Student: The target is the KH type-2 domain of small ribosomal subunit protein uS3 from Syntrophus aciditrophicus.

Target: IRGYLKKKLYHAGISHIDIERAVNKAKVNIYAARPGIIIGKKGAEIEKLKKELENVSSSEIIINILEVR

Starting minibinder: SVVEIRILSVDPEALLIGVLLKPILKGDYGGRARVVVPSKRRMRKSLEEHLKRDPNNRKFIKFILKNYDEIVEPENN

Modelled complex:
């Protein structure tokens, strides 16, 4: 499963990721050339990533995918 | 080609998230992921204190601390 997710993230063309914390929230801003690859069908791939990150955080994980050129 | 995972504040939970993402991004074509923090010294201290409060992630936090200089890099400039 992680190998499959890694391939999807690689093909999305990630530029950088910014992580910041707010009250009870952790924002993970992923900047990608092809954000649709990361989002997946009906957001399924985003939910998988969110669940993986929730293993290490007591806060709600908010994942934003931002397009870059 | 280096992907930067930037932790924007001295926050140990944010660091854990960033380090968890690092191997997922690692091993792309010629690239690697860097976990970048505002201050290595302050972040290490914050993580050491967080270890006391987060028993569920004890092993992961100890791993990060053992390999801290390899895993965590300072912000350039």
């Amino acid at each position: 499963i992680r190998g499959y997710l890694k391939k999807k993230l690689y093909h999305a063309g990630i530029s950088h990721i910014d992580i910041e914390r707010a009250v009870n929230k952790a924002k993970v801003n992923i900047y990608a050339a092809r954000p649709g690859i990361i989002i997946g069908k009906k957001g399924a791939e985003i939910e998988k990533l969110k669940k993986e990150l929730e293993n290490v955080s007591s806060s709600e994980i908010i994942i934003n995918i931002l397009e870059v050129r | 080609s280096v992907v930067e995972i930037r932790i924007l504040s001295v926050d140990p939970e944010a660091l854990l998230i960033g380090v968890l993402l690092k191997p997922i991004l690692k091993g792309d074509y010629g690239g690697r992921a860097r976990v970048v923090v505002p201050s290595k010294r302050r972040m290490r201290k914050s993580l050491e204190e967080h270890l006391k409060r987060d028993p569920n992630n004890r092993k992961f936090i100890k791993f990060i601390l053992k390999n801290y200089d390899e895993i965590v890099e300072p912000e350039n400039n």

Tutor: All structures and binding outcomes here are computer predictions, not measurements.

Student: The first trial is A14G. The binder's A14 grazes the target's I19 and R21. Is the variant a stronger binder?

Tutor: No, it is predicted to be far weaker, with no reliable bound structure. Glycine probably loosens the first helix as well as removing a small contact. The start remains the reference.

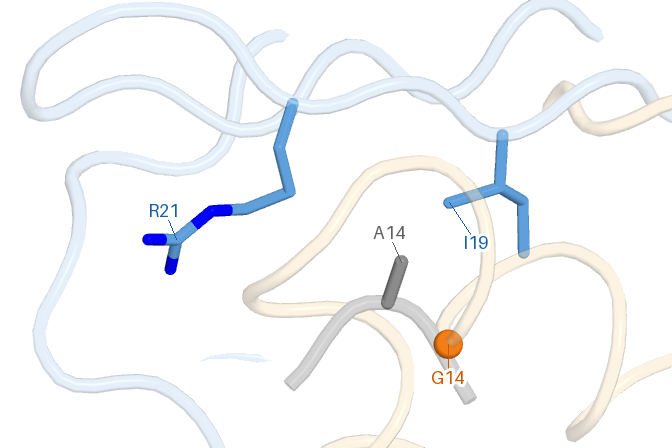
A14G on the earlier pose by target I19 and R21, with the old side chain gray, the new orange and target residues blue. In every panel, a dashed line is a polar contact in that particular model; the discussion ignores those that don't recur across predictions.

Student: At the same position, is A14L predicted to be the better binder?

Tutor: Yes, predicted better, and it becomes the reference. Leucine rests against target I19, E20, R21 and A26, probably filling space that alanine leaves empty.

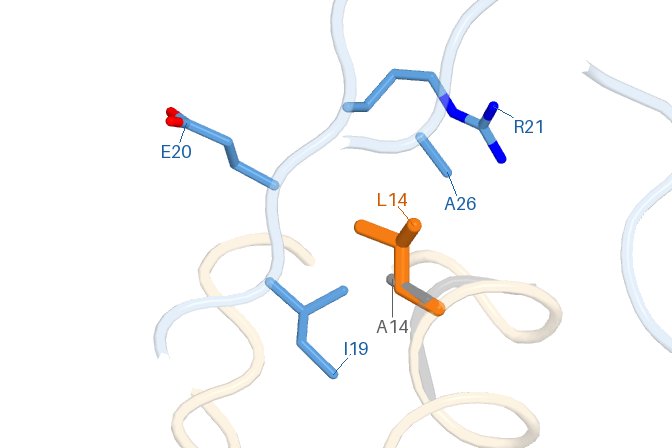
A14L with target I19, E20, R21 and A26.

Student: Binder Y29, ending that helix, touches target Y10. Does Y29L do anything to binding?

Tutor: Not really, it's predicted neutral, so tyrosine stays. Leucine finds no lasting contact, suggesting that touching Y10 contributes little.

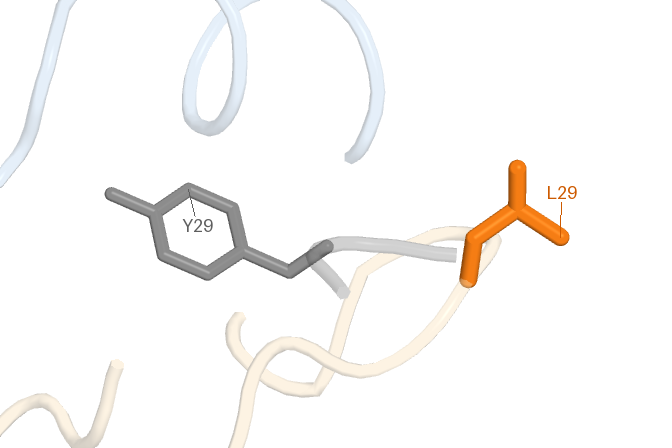
Y29L, with the old binder laid onto the new pose.

Student: I7, on the binder's first strand, meets target I19. What's the outcome of I7V?

Tutor: No meaningful predicted shift, and I7 stays. The shorter valine only brushes I19, so close packing here seems dispensable.

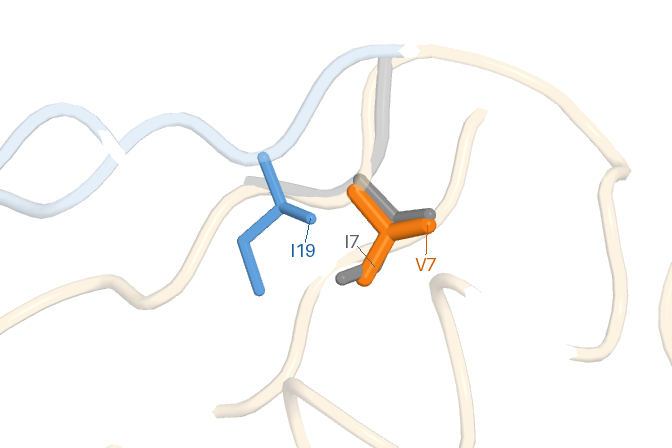
I7V beside target I19.

Student: Binder R6 pairs its backbone with target I17 and I19 and forms a salt bridge with D18, while binder loop residue D11 bridges to target R21. Does R6W with D11M bind more strongly?

Tutor: No, it is predicted to be far weaker and is dropped. No convincing complex forms. Losing both salt bridges may be responsible, but the changes aren't separated.

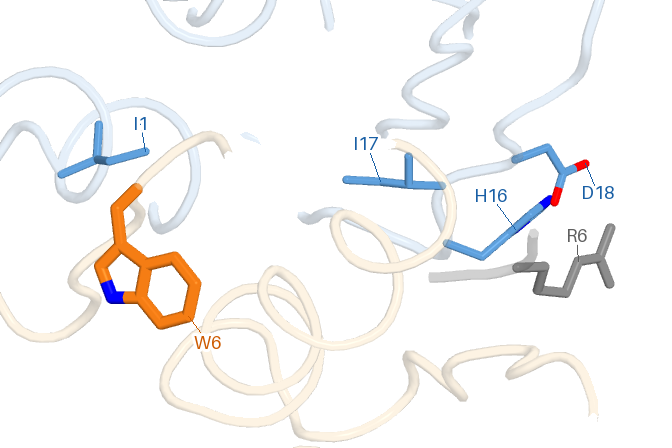
R6W on the earlier pose, with target I1, H16, I17 and D18.

Student: E13, in the binder's first helix, forms a salt bridge with target R21 and hydrogen bonds with S58. Is E13D predicted to be better?

Tutor: No, predicted comparable, so E13 stays. Aspartate keeps the bridge and bonds to target S57 and the S58 backbone, so either acid apparently serves.

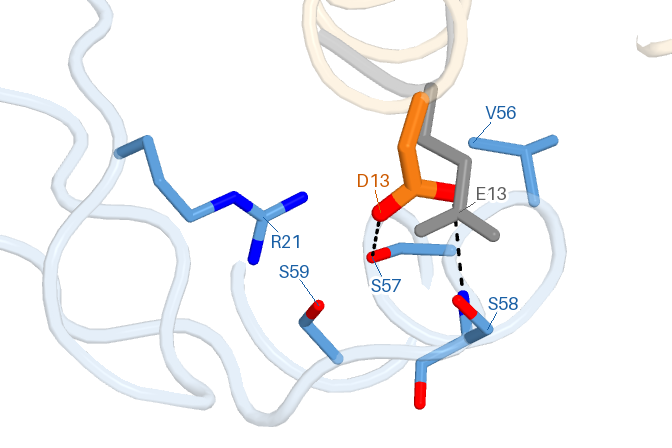
E13D with target R21, S57 and S58.

Student: Further along, binder L25 lies against target L9 and I17. Does L25N affect binding at all?

Tutor: Yes, it greatly weakens predicted binding and is discarded. The binder has no dependable placement, probably because a polar amide suits this greasy patch poorly.

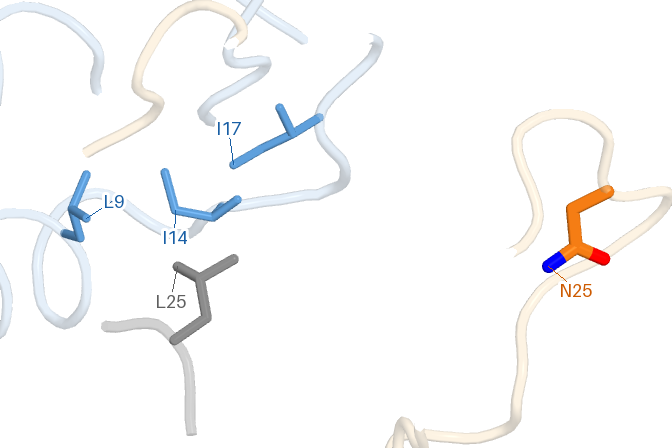
L25N on the earlier pose, with target L9, I14 and I17.

Student: Nearby, binder I24 touches target I1, K6 and L9, and binder K26 skims that K6. What's the outcome of I24M with K26R?

Tutor: No real shift is predicted, and neither is kept. Methionine meets target R2, L9 and L49, perhaps trading equivalent contacts, while arginine still only skims K6.

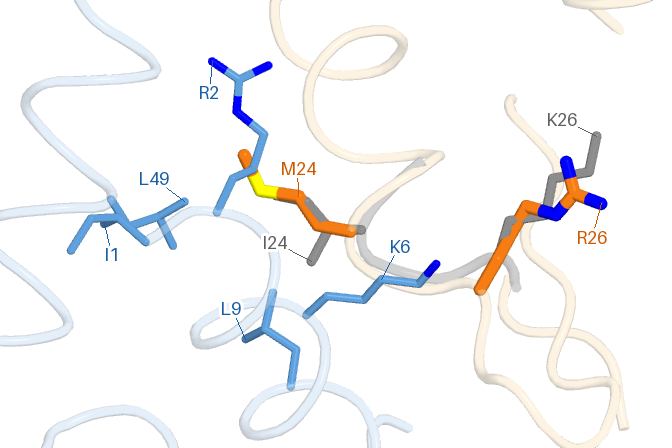
I24M and K26R with target I1, R2, K6, L9 and L49.

Student: D28, on the same binder helix, hardly reaches target K6. Is D28R a stronger binder?

Tutor: Yes, predicted stronger, and it joins A14L in the reference. Arginine lies against target K48 and forms a salt bridge with E52, which plausibly outweighs the like charge of K48. Binder I24 and L25 also leave target L9, so repositioning may contribute.

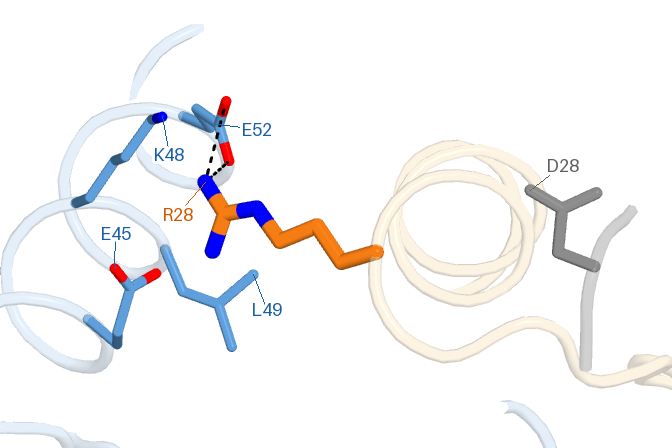
D28R with target K48 and E52, the old binder laid onto the new pose.

Student: Binder strand residue I5 touches target I17 and I19, and binder L14 sits among target I19, E20, R21 and A26. Is I5V with L14E predicted to be better?

Tutor: No, predicted far worse, with no credible docking, so the reference holds. Burying a charge where leucine helps is a likely cause, though valine may share the blame.

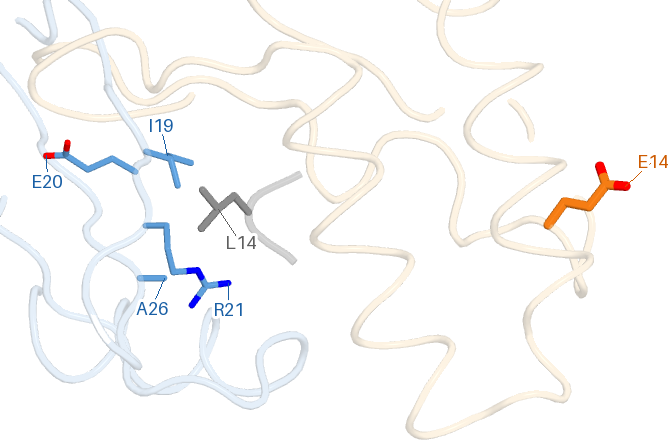
L14E on the earlier pose, with target I19, E20, R21 and A26.

Student: Midway along the binder's helix, L21 contacts target I17 and L53. Does L21R do anything?

Tutor: Yes, it sharply weakens predicted binding, so leucine stays. No trustworthy arrangement emerges, probably because these hydrophobic neighbors cannot accommodate a charge.

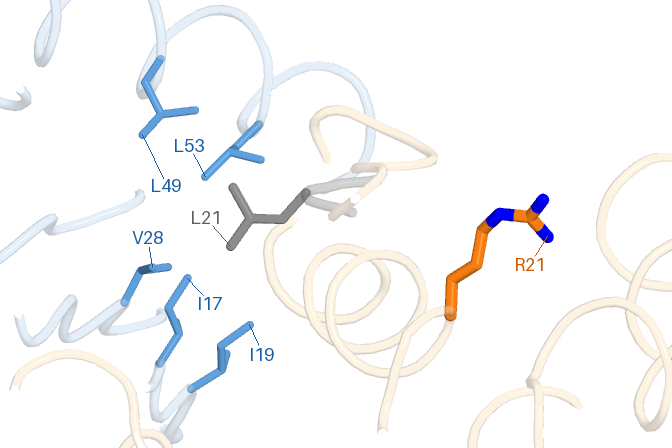
L21R on the earlier pose, with target I17, L49 and L53.

Student: Binder helix residue L16 leans on target V56. What's the outcome of L16Y?

Tutor: A predicted reduction, so it isn't kept. Tyrosine still touches V56, and the contacts don't explain the loss.

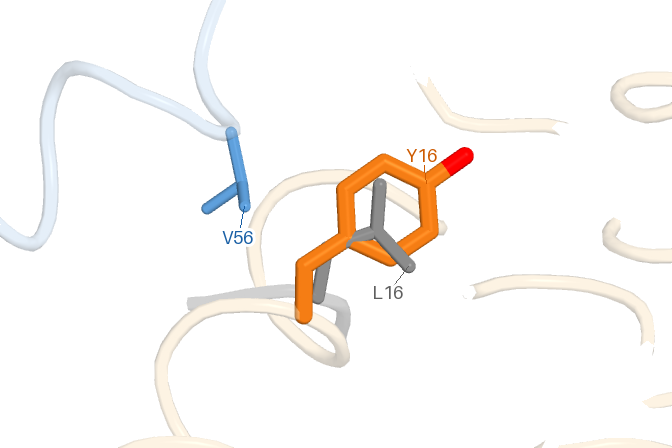
L16Y beside target V56.

Student: Binder loop residue L8 lies along target D18, I19 and E20, with a backbone hydrogen bond to I19. Is L8K a stronger binder?

Tutor: No, it is expected to bind about as well, and L8 stays. Lysine preserves those contacts, so the backbone may matter most. Binder R6 loses its bridge to D18 without evident cost.

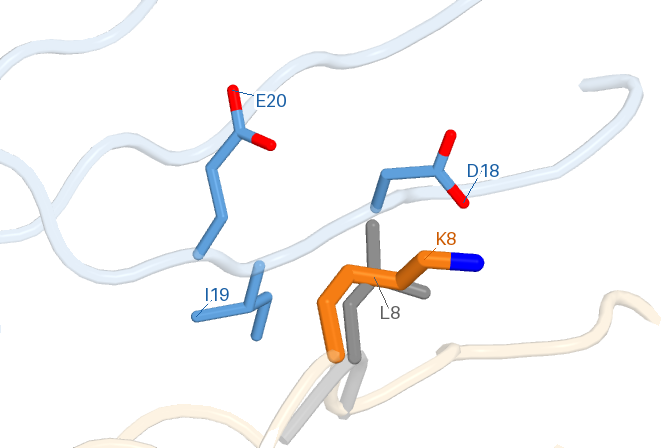
L8K with target D18, I19 and E20.

Student: Binder strand residue E4 pairs its backbone with target I17. Is E4I, together with L8R, predicted to be better?

Tutor: No, predicted comparable, and neither is adopted. Both keep their backbone bonds, and arginine still touches target I19 and E20, which probably explains the tolerance.

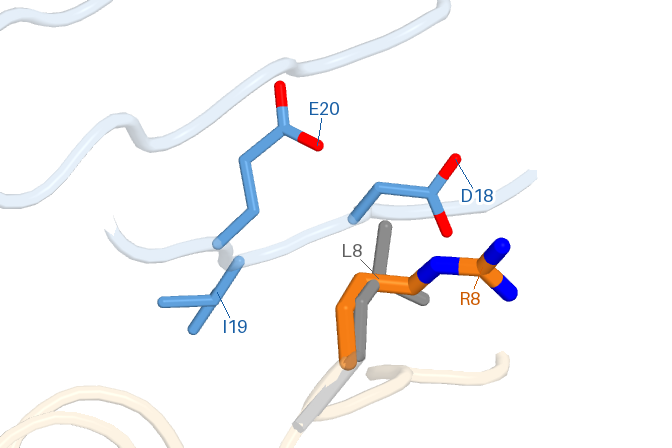
L8R with target D18, I19 and E20.

Student: Binder R6 has its backbone bonds and the bridge to target D18. Does R6N alter binding?

Tutor: Not really, it's predicted neutral, and R6 stays. Asparagine retains the backbone pairing and hydrogen bonds to D18, so a positive charge seems unnecessary.

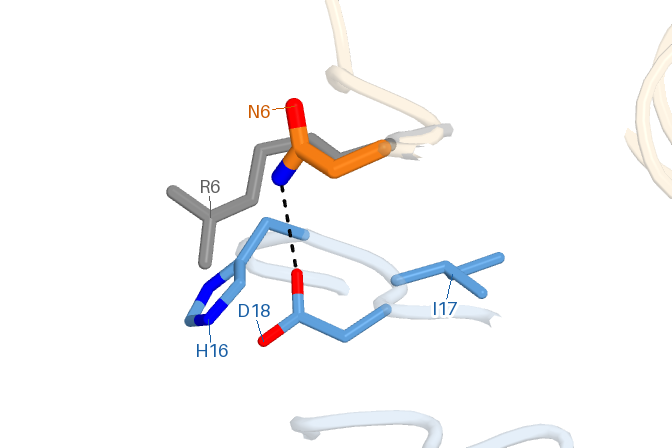
R6N with target H16, I17 and D18.

Student: Binder L16 and L25 touch target V56 and I17, respectively. What comes of L16S with L25F?

Tutor: A large predicted reduction, with no well-defined complex, so both leucines stay. Serine may give up hydrophobic contact, phenylalanine may crowd its site, or both.

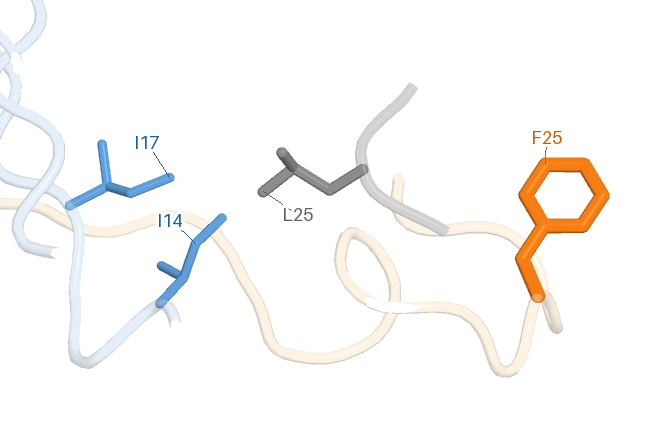
L25F on the earlier pose, with target I14 and I17.

Student: The binder's helical G18 just reaches target I19, and its loop residue G30 has no stable partner. Is G18Y with G30Y a stronger binder?

Tutor: No, predicted far weaker, and both glycines stay. Neither tyrosine gains a contact, while binder L14 loses target A26 and binder I17 loses target S57. Bulk at position 18 might displace the helix, but that change isn't isolated.

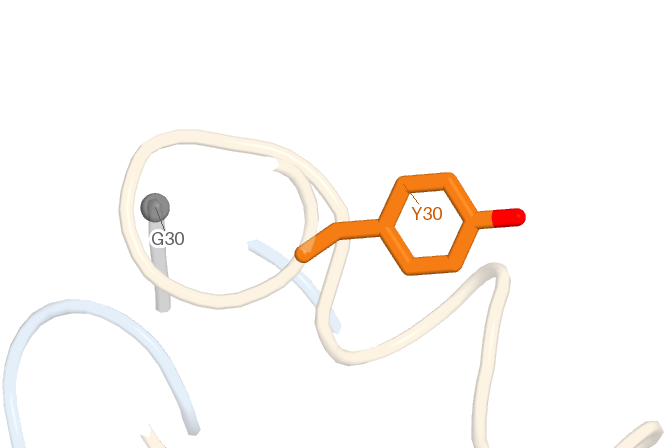
G30Y, with the old binder laid onto the new pose.

Student: Binder I5 meets target I17 and I19, and binder L21 meets target I17 and L53. Is I5S with L21Y predicted to be better?

Tutor: No, predicted far worse, and the pair is dropped. The binder finds no reliable fit. Serine may strip away hydrophobic packing, while tyrosine may be too large.

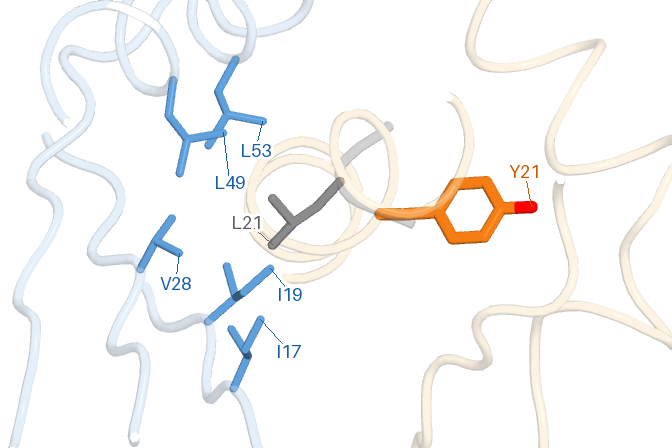
L21Y on the earlier pose, with target I17, I19 and L53.

Student: Neither K26 in the binder's helix nor G31 in the following loop consistently touches the target. Does K26E with G31M do anything?

Tutor: Yes, it strengthens predicted binding, and both enter the reference. Methionine reaches target I14, and binder Y29 gains target I37, while glutamate has no steady partner. Added hydrophobic contact is a plausible reason, though neither change can be credited alone.

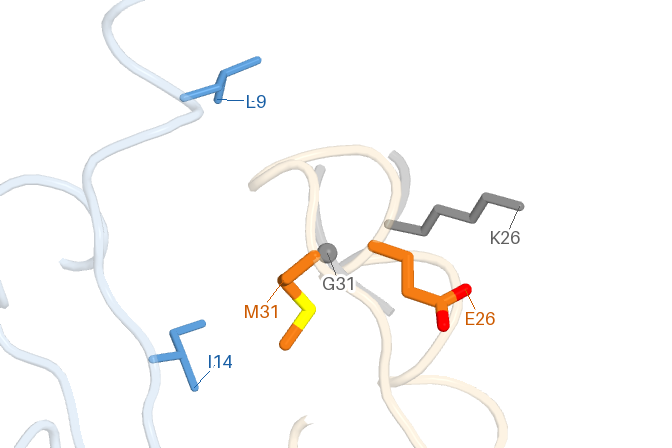
G31M and K26E with target L9 and I14.

Student: Which design ranks best overall?

Tutor: The one carrying A14L, K26E, D28R and G31M, predicted to bind far better than the start: SVVEIRILSVDPELLLIGVLLKPILEGRYGMRARVVVPSKRRMRKSLEEHLKRDPNNRKFIKFILKNYDEIVEPENN

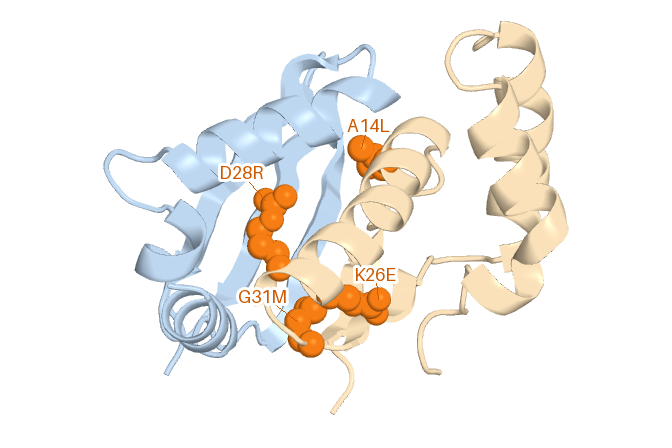
The final complex, target pale blue and binder pale orange, with side chains that differ from the start as orange spheres.

Student: What does this target want from a binder?

Tutor: The predictions favor a strand paired with the target's strand, beside a helix with a hydrophobic face. Binder positions 4, 6 and 8 make backbone bonds to target I17 and I19 and accept some quite different side chains, while binder I5 packs against those same residues.

On the helix, they favor leucine at 14, against target I19 and A26, at 21 and 25, around target I17, and at 16, against target V56. Binder I17 and L20 also cover target L53, though no trial varies them.

Around this core, they favor an acid at 13 facing target R21 and arginine at 28 facing target E52. Methionine at 31, by target I14, is favored together with glutamate at 26. Binder Y29 finally lies against target A12, I14, I37 and I38, so its earlier tolerance may no longer apply.

The predictions argue against glycine at 14, tyrosine at 16, arginine at 21 and asparagine at 25. Less certainly, since the evidence comes from paired changes, they discourage other polar or bulky aromatic substitutions in the core, and replacing both R6 and D11 with hydrophobic residues.